# Reading an Interface Swap by Swap: a Nanobody against a PrcB C-Terminal Domain-Containing Protein

Target, a bacterial PrcB C-terminal domain-containing protein: MKWGLWLAGGLLLLILAGCRDIRVRTYAQGFSFVPATGPQITVIRSAGEMERLGIDLRGIDYRHVFAVVLLMGPHDVEGFHQVIVSIKANDTRVRVVAFEQPSDKPGVDRPNRSYTVWVIPNLVYRPGAQVQAVTPDGAPFASTTLP

Starting binder, a nanobody: EVQLVESGGGLVQPGGSLRLSCAASGRTSSLDAMAWFRQAPGQEREFVAGIDIEYRVILYADSVRGRFTNSRDNSKNTLYLQMNSLRAEDTAVYYCAAIGPALNFNIQRASDYHYWGQGTLVTVSS

Folding the sequences together gives this model.
């Protein structure tokens, strides 16, 4: 694995050799009420793109980072919550291992998808890199590529 | 090692304003995030507002969005929370918290925070 230089004005990561895992941060979890037919993993590079997913998350400076959003569902009844087993990112891919569990608590009483938002430094953005969500047993259920 | 000291709590009328400060000292250059949490009697500690220092992201709990402003003065290593349009339900002990170096964290999750201040009481009462 190699170390690299990250983001001006913030964290400096030393790239010594090879590929390496990149720090990611979970910024929000919740529910989107935008109509949809299935799960989705997508890359967000602007607040407008986030809003179109039905996610009101302000404060991200997309000059320095991009977001990855995992949406699961849809469900007609009480909210399901995402269980994130792992997320790993490097310059060739972002891979999420996740599943949903029913909530014990009263949820939103309308069609919805659960979501999780992660933030990743732009420095490692490579158009064409794979973005994939899989179940804990390795079955893929959503994918995209970095545009 | 980081020490956090809150100040600025007090008694205020509904609709009023307060500004909380959190002074950080020690090895502050290694912090990844700082945040405010609050705890009302009989309730769990809840996220109020946070700043991801590296990624320059400011997040707010829905209950305070539009009323509270979170900001940080890097030259003084001080985190501020400007609280406007205060309501009775904002009454709580407010805690400053910080995350040291971490591979992954959830900025809204209290259990991911390594350092905590002693808290400052905010009472909103008519």

Both chains are numbered sequentially from the first residue shown. Every structure here is modelled, and every "effect" on binding is a computer's prediction, not a laboratory measurement.

The site combines strand residues of the target (Arg25 to Ala28, Val65, and Val119 to Pro121) with loop residues (Arg23, Val24, Arg58 to Asp61, and His64). It offers positive charge at Arg23 and Arg25, an aromatic ring at Tyr27, and greasy surface at Val65 and Val119.

The starting binder meets it with CDR2 and CDR3, plus Asp32 from CDR1. Its Asp32 and Glu54 form salt bridges with the target's Arg23 and Arg25, and its Asp52 forms one with Arg25. Its Tyr55 lies against Arg25, Val65, Val119 and Pro121, while its Phe105 packs on Arg25 and pairs backbone to backbone with Thr26.

Each step below tests one or two swaps on the parent, meaning the best design so far.

## D52N + L59I

Q: Two CDR2 residues change in the starting binder. Asp52 becomes Asn, similar in size but uncharged, and Leu59 becomes Ile, an equally greasy side chain of another shape. What happens?

A: The predicted effect is negative, and the parent stays. In the parent, the binder's Asp52 has a salt bridge with the target's Arg25 and a hydrogen bond to Tyr27, while Leu59 packs on the target's Tyr27 and Leu57. The model finds no reliable placement for the variant. Losing the charge opposite Arg25 may contribute, but the pair cannot be separated.

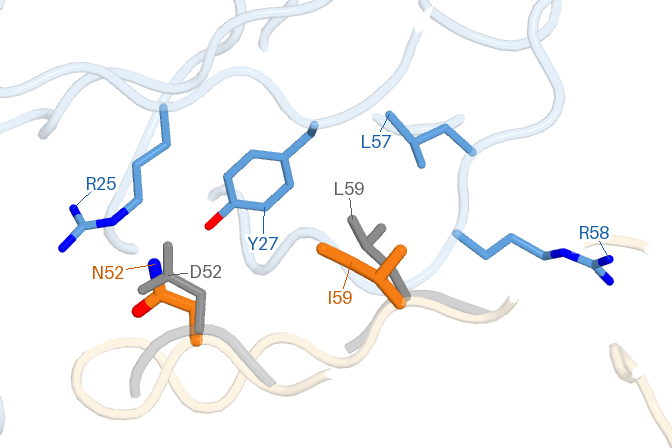
Close-up of D52N and L59I laid onto the earlier design's pose, with the old side chains gray, the new ones orange, and the target's Arg25, Tyr27, Leu57 and Arg58 blue. The close-ups each come from a single predicted structure, whose polar contacts are dashed; the description keeps to bonds found in a majority of the models.

## L103R + I107Y

Q: In CDR3, Leu103 becomes the long, positive Arg, and Ile107 becomes the aromatic Tyr. How does the binder respond?

A: The predicted effect is strongly positive, and both swaps enter the new parent. Leu103 packed on the target's Arg23; Arg103 forms a salt bridge with the target's Asp21, and its backbone bonds to Arg25. Ile107 made only slight contact with Thr26, whereas Tyr107 packs on Arg25 and Tyr27 and pairs with Thr26 through the backbone. The binder also shifts, costing Asp52 its contacts with Tyr27 and Glu54 its salt bridge with Arg25. The likely gain is an opposite charge for Asp21 plus a larger aromatic surface, though the shares are unknown.

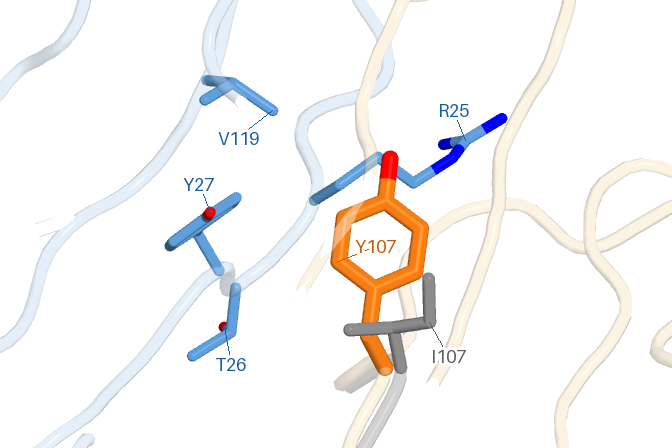
Close-up of I107Y with the target's Arg25, Thr26, Tyr27 and Val119.

## Y55K + N104Q

Q: Tyr55 in CDR2 becomes Lys, trading an aromatic ring for a positive chain. Asn104 in CDR3 becomes Gln, one carbon longer. Does the interface accept them?

A: The predicted effect is strongly negative, so neither swap is kept. Tyr55 bonds to the backbone of the target's Arg23 and packs on Arg25, Val65, Val119 and Pro121. Asn104 bonds to the backbone of Val24 and packs there too. With the pair in place, no dependable pose emerges. A positive Lys near Arg23 and Arg25 probably suits the site poorly, but Gln104 may share the blame.

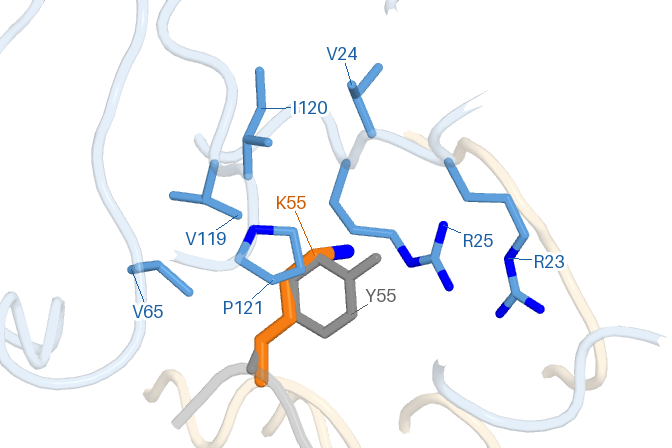
Close-up of Y55K laid onto the earlier design's pose, with the target's Arg23, Val24, Arg25, Val65, Val119, Ile120 and Pro121.

## D32T + H114D

Q: Asp32 in CDR1 becomes the smaller, uncharged Thr, while His114, at the far end of CDR3, becomes the acidic Asp. Which way does the prediction move?

A: The predicted effect is positive, and the parent now carries both. Asp32 had salt bridges with the target's Arg23 and Arg25; Thr32 only grazes Arg25. Residue 114 has no steady target contact before or after. Elsewhere, the binder's Glu54 gains a salt bridge with Arg25, Ala102 packs on Arg23, and Tyr107 reaches Val119, while Arg56 loses Asp61 and Ile58 loses its backbone pairing with Gly59. Glu54 may compensate for the missing charge at 32, but the contacts do not fully explain the gain or divide it between the swaps.

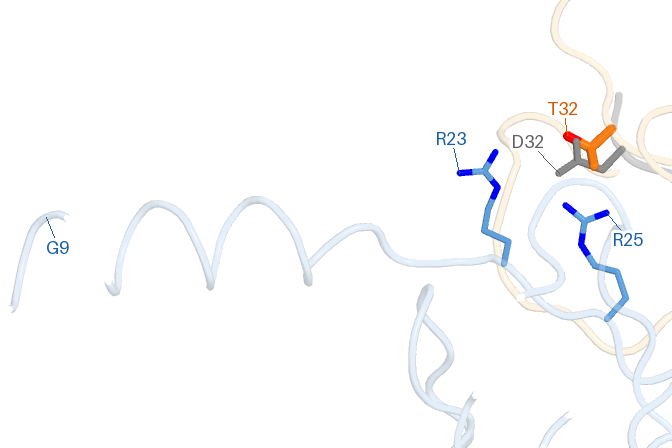
Close-up of D32T with the target's Gly9, Arg23 and Arg25.

## F105W + N106S

Q: Two neighbors in CDR3 change: Phe105 becomes the bulkier aromatic Trp, and Asn106 becomes the smaller Ser. Is there room for this exchange?

A: The predicted effect is strongly negative; the parent is unchanged. Phe105 packs on the target's Arg25 and pairs with Thr26 through the backbone, and Asn106 packs on Thr26. The variant has no trustworthy pose. Trp's extra bulk may fit badly, although the smaller Ser106 could also matter.

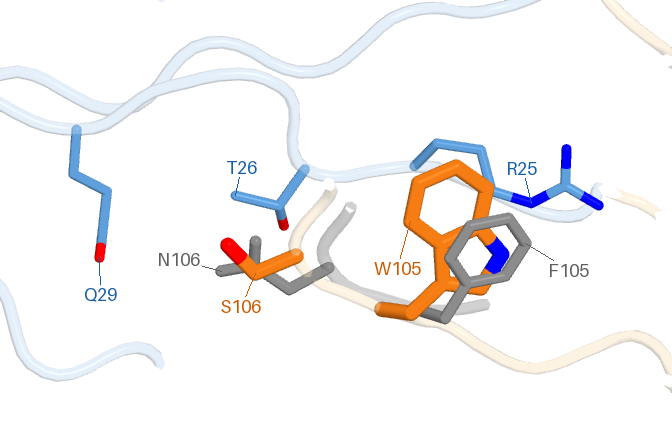
Close-up of F105W and N106S with the target's Arg25, Thr26 and Gln29.

## D52Q + F105K

Q: Asp52 in CDR2 becomes the longer, neutral Gln, and Phe105 in CDR3 becomes the positive Lys. Both face the target's Arg25. What follows?

A: The swaps are dropped, as the predicted effect is strongly negative. In the parent, Asp52 has a salt bridge with Arg25, while Phe105 packs on that same residue and pairs with Thr26 through the backbone. The modelled variant no longer settles convincingly. One swap removes a negative charge near Arg25 and the other adds a positive one, a plausible source of repulsion.

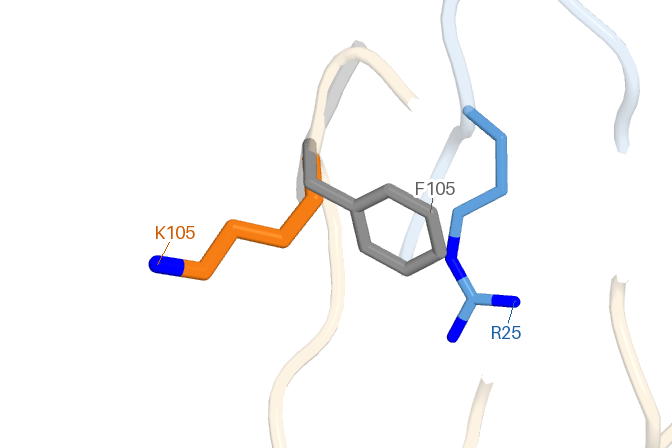
Close-up of F105K laid onto the earlier design's pose, with the target's Arg25.

## R103L

Q: A single swap returns CDR3 position 103 from Arg to the starting residue, Leu. Does the rest of the improved binder manage without Arg103?

A: The predicted effect is strongly negative, and Arg103 remains. Its backbone bond to the target's Arg25 disappears, while Leu103 packs on Arg23. The binder's Ala102 also loses Arg23, Asn104 loses its packing on Val24, and Arg65 sits near the like-charged Arg58. This swap stands alone, so the loss belongs to position 103. The missing positive charge may matter, but the parent shows no salt bridge here, so the contacts give only a partial explanation.

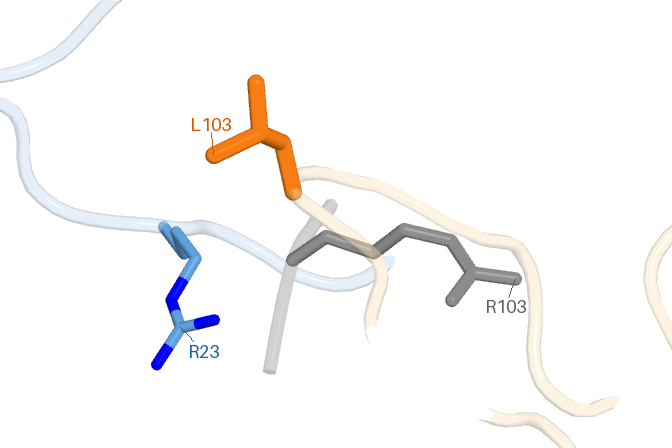
Close-up of R103L with the target's Arg23.

## F105L + Y107F

Q: Both CDR3 swaps look mild. Phe105 becomes Leu, still greasy but not aromatic, and Tyr107 becomes Phe, which keeps the ring but lacks the hydroxyl. How much does that change?

A: A great deal: the predicted effect is strongly negative, and the parent stands. Leu105 keeps both its packing on the target's Arg25 and its backbone pairing with Thr26. Phe107 keeps its own pairing with Thr26 but loses the packing Tyr107 had on Arg25, Tyr27 and Val119. Arg103 loses its backbone bond to Arg25, while Thr32 and Asp52 gain contacts. Reduced aromatic contact may contribute, but the pair leaves its source open.

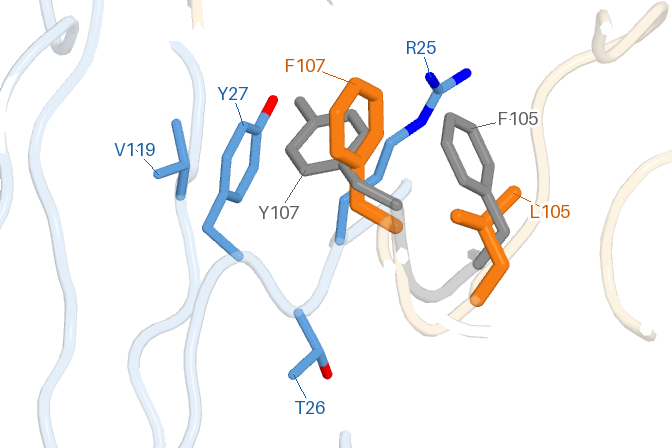
Close-up of F105L and Y107F with the target's Arg25, Thr26, Tyr27 and Val119.

## Y55W

Q: In CDR2, Tyr55 becomes Trp, a larger aromatic without the hydroxyl. What does the exchange bring?

A: The predicted effect is positive, and Trp55 joins the parent. Tyr55 bonded to the backbone of the target's Arg23 and packed on Arg23, Arg25 and Pro121. Trp55 gives up that bond but packs on all three, plus Val24 and Val119. The binder's Val57 also gains Val65, while Ala102 loses Arg23. The wider aromatic surface probably outweighs the lost hydrogen bond.

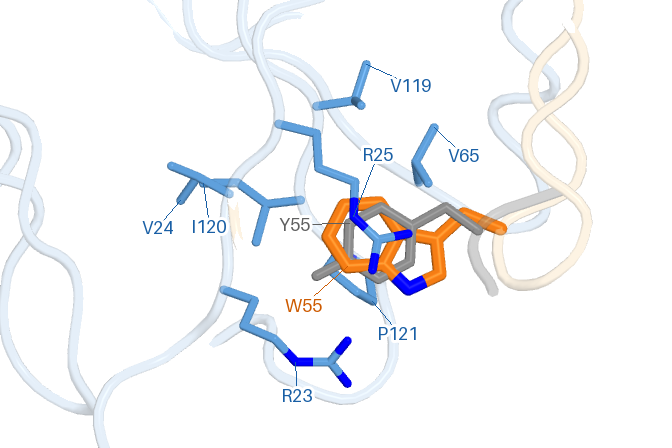
Close-up of Y55W with the target's Arg23, Val24, Arg25, Val65, Val119, Ile120 and Pro121.

## W55R + R56Y

Q: Adjacent CDR2 residues change character: Trp55 becomes the positive Arg, and Arg56 becomes the aromatic Tyr. Can the ring move one position along?

A: The predicted effect is strongly negative, and Trp55 and Arg56 both stay. Trp55 packs on the target's Arg23, Val24, Arg25, Val119 and Pro121; Arg56 packs on His64. The variant yields no reliable arrangement. Placing a positive side chain beside Arg23 and Arg25 is a likely problem, though Tyr56 is not cleared.

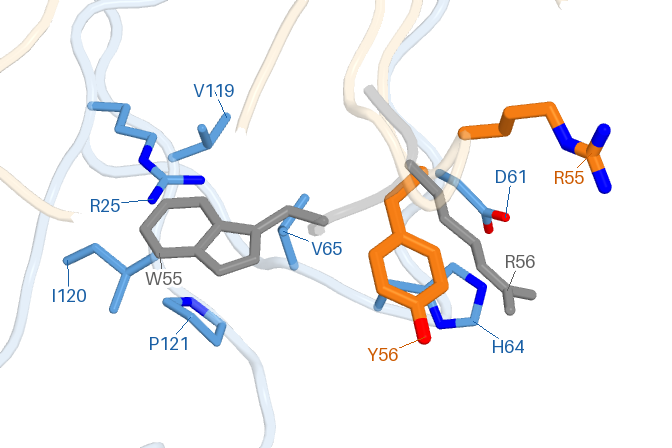
Close-up of W55R and R56Y laid onto the earlier design's pose, with the target's Arg25, Asp61, His64, Val65, Val119, Ile120 and Pro121.

## N104E + F105T

Q: In CDR3, Asn104 becomes the negative Glu, and Phe105 becomes the small, polar Thr. What does the target make of them?

A: The predicted effect is strongly negative, so the parent holds. Asn104's side chain bonds to the backbone of the target's Val24 and packs on that residue. Phe105 packs on Arg25 and pairs with Thr26. Neither set of contacts can be traced in the variant, whose pose is uncertain. Thr offers far less surface than Phe, a possible cause alongside the change at 104.

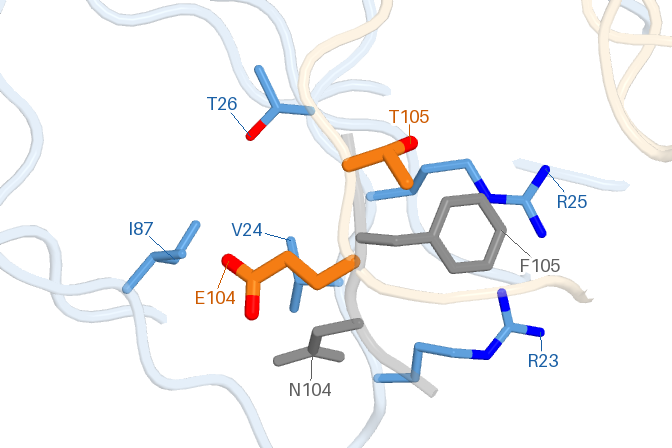
Close-up of N104E and F105T with the target's Arg23, Val24, Arg25, Thr26 and Ile87.

## V57A

Q: Val57 in CDR2 is trimmed to Ala, which is greasy but smaller. Does this small cut register?

A: It does: the predicted effect is negative, and Val57 is retained. Val57 packs on the target's Tyr27 and Val65, whereas Ala57 reaches only Tyr27. With no other swap involved, the lost greasy contact at Val65 is a reasonable explanation.

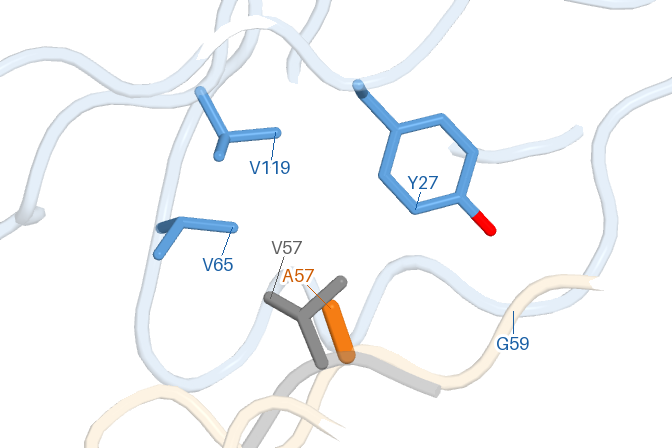
Close-up of V57A with the target's Tyr27, Gly59, Val65 and Val119.

## R103E + Y107D

Q: Two CDR3 residues become acidic: Arg103 turns into Glu, reversing its charge, and Tyr107 into Asp, losing its ring. With arginines nearby on the target, does negative charge help?

A: No; the predicted effect is strongly negative, and the parent is kept. Arg103 has a backbone bond to the target's Arg25. Tyr107 packs on Arg25, Thr26, Tyr27 and Val119 and pairs with Thr26. The variant finds no secure pose. Asp cannot replace Tyr's aromatic surface, which may explain part of the loss.

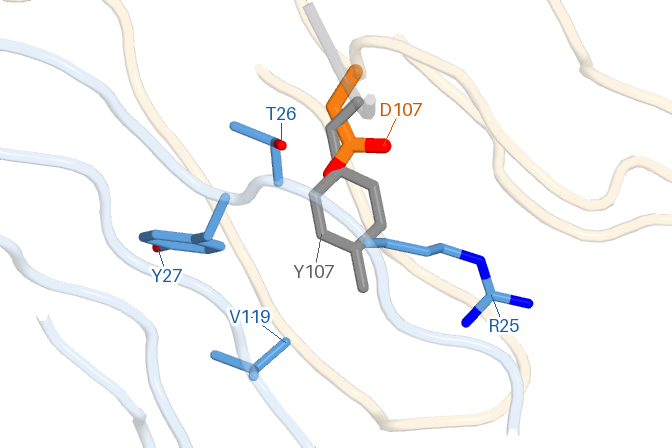
Close-up of Y107D with the target's Arg25, Thr26, Tyr27 and Val119.

## F105D

Q: Phe105 in CDR3 becomes Asp, a small acid near the target's Arg25. Can a charge stand in for the ring?

A: The predicted effect is strongly negative, and Phe105 stays. Asp105 keeps the backbone pairing with the target's Thr26 but loses the packing on Arg25, with no salt bridge in exchange. The binder shifts: Glu54 loses its salt bridge with Arg25, and Trp55 loses Arg23 and Val24, while Thr32 gains a hydrogen bond to Arg25. Since this swap is alone, the loss traces to position 105, probably through the missing aromatic bulk.

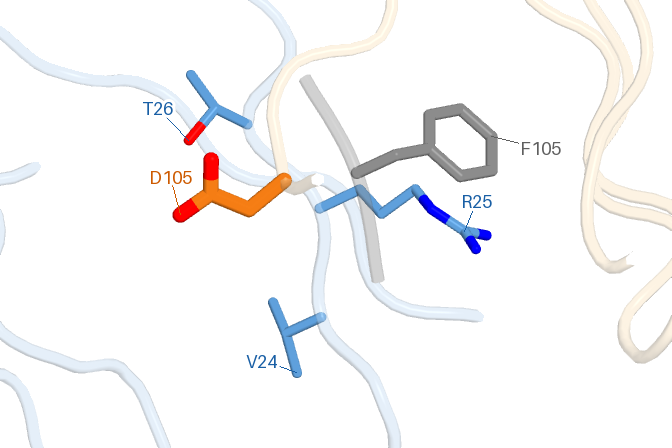
Close-up of F105D with the target's Val24, Arg25 and Thr26.

## R56N

Q: Arg56 in CDR2 becomes Asn, shorter and uncharged. How much rests on the longer side chain?

A: Little, it seems: the predicted effect is neutral, and the parent stays as it is. Arg56 packs on the target's His64, while Asn56 only lightly touches His64 and Asp61. The contact at the edge of the site appears to add little.

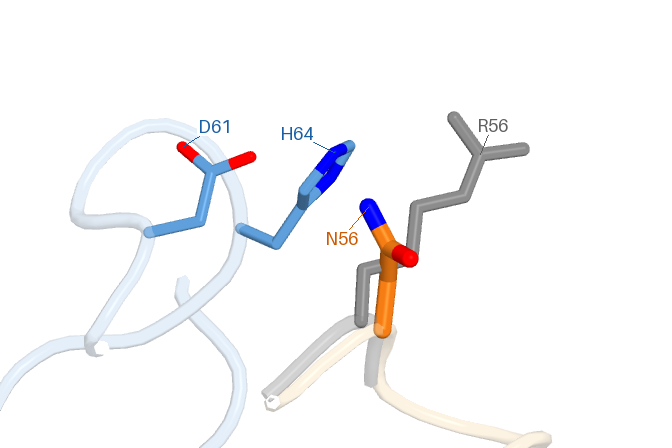
Close-up of R56N with the target's Asp61 and His64.

## D52S + I58F

Q: In CDR2, Asp52 becomes the small, neutral Ser, and Ile58 becomes the bulky aromatic Phe. What is the result?

A: The predicted effect is strongly negative, and neither swap is adopted. Asp52 has a salt bridge with the target's Arg25. Ile58 works through its backbone, bonding to Tyr27 and pairing with Gly59. The variant's pose is not dependable. Ser cannot supply the lost negative charge, but Phe58's bulk may be equally at fault.

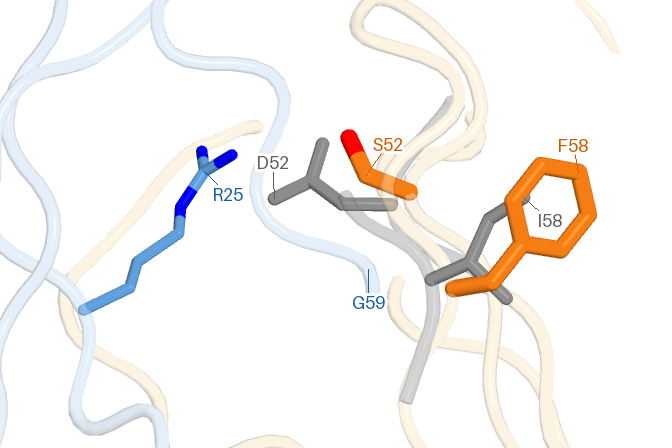
Close-up of D52S and I58F laid onto the earlier design's pose, with the target's Arg25 and Gly59.

## The Design That Remains

The overall best is the parent formed at Y55W. It differs from the starting binder by D32T + Y55W + L103R + I107Y + H114D, and its predicted effect relative to that start is strongly positive, with a confidently modelled interface.

Final binder: EVQLVESGGGLVQPGGSLRLSCAASGRTSSLTAMAWFRQAPGQEREFVAGIDIEWRVILYADSVRGRFTNSRDNSKNTLYLQMNSLRAEDTAVYYCAAIGPARNFNYQRASDYDYWGQGTLVTVSS

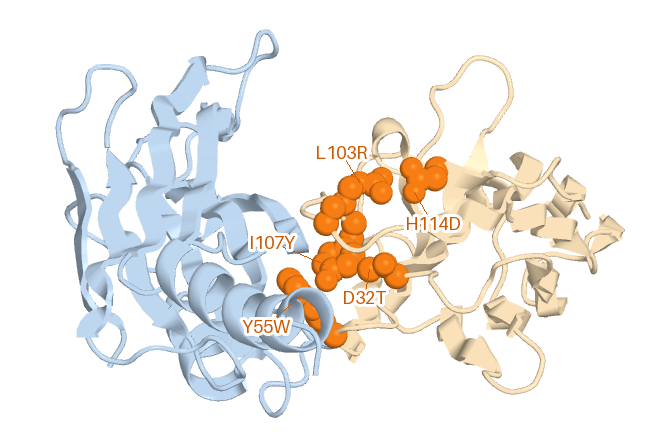
The whole final complex, with the target pale blue, the binder pale orange, and the side chains that differ from the start shown as orange spheres.

## What This Target Wants from a Binder

The predictions favor a broad aromatic at binder position 55, against the target's Arg23, Val24, Arg25, Val119 and Pro121. Trp beats Tyr there in a clean comparison, while Lys and Arg appear only in failing pairs. Position 105 favors Phe: Asp alone is strongly negative, and Trp, Lys, Leu and Thr all fail in company.

At 103, Arg is clearly preferred to Leu, though the contacts only partly say why. Tyr at 107 arrives in a successful pair, and Phe and Asp there belong to failing ones, so its case is good but not isolated. Val57 earns its place by reaching Val65.

Near the target's Arg23 and Arg25, acids at 52 and 54 look useful. Every neutral replacement of Asp52 loses, but always with a partner, and Glu54 is never swapped. Acid is not welcome everywhere, as position 105 shows, and Asp32 proves dispensable in a pair. Asn104 is best left alone, with the same doubt about partners.

Position 56 looks tolerant of Asn, which makes it a freer place to vary. What to avoid, on these predictions, is trimming the greasy contact at 57, giving up the ring at 105, or placing positive charge at 55.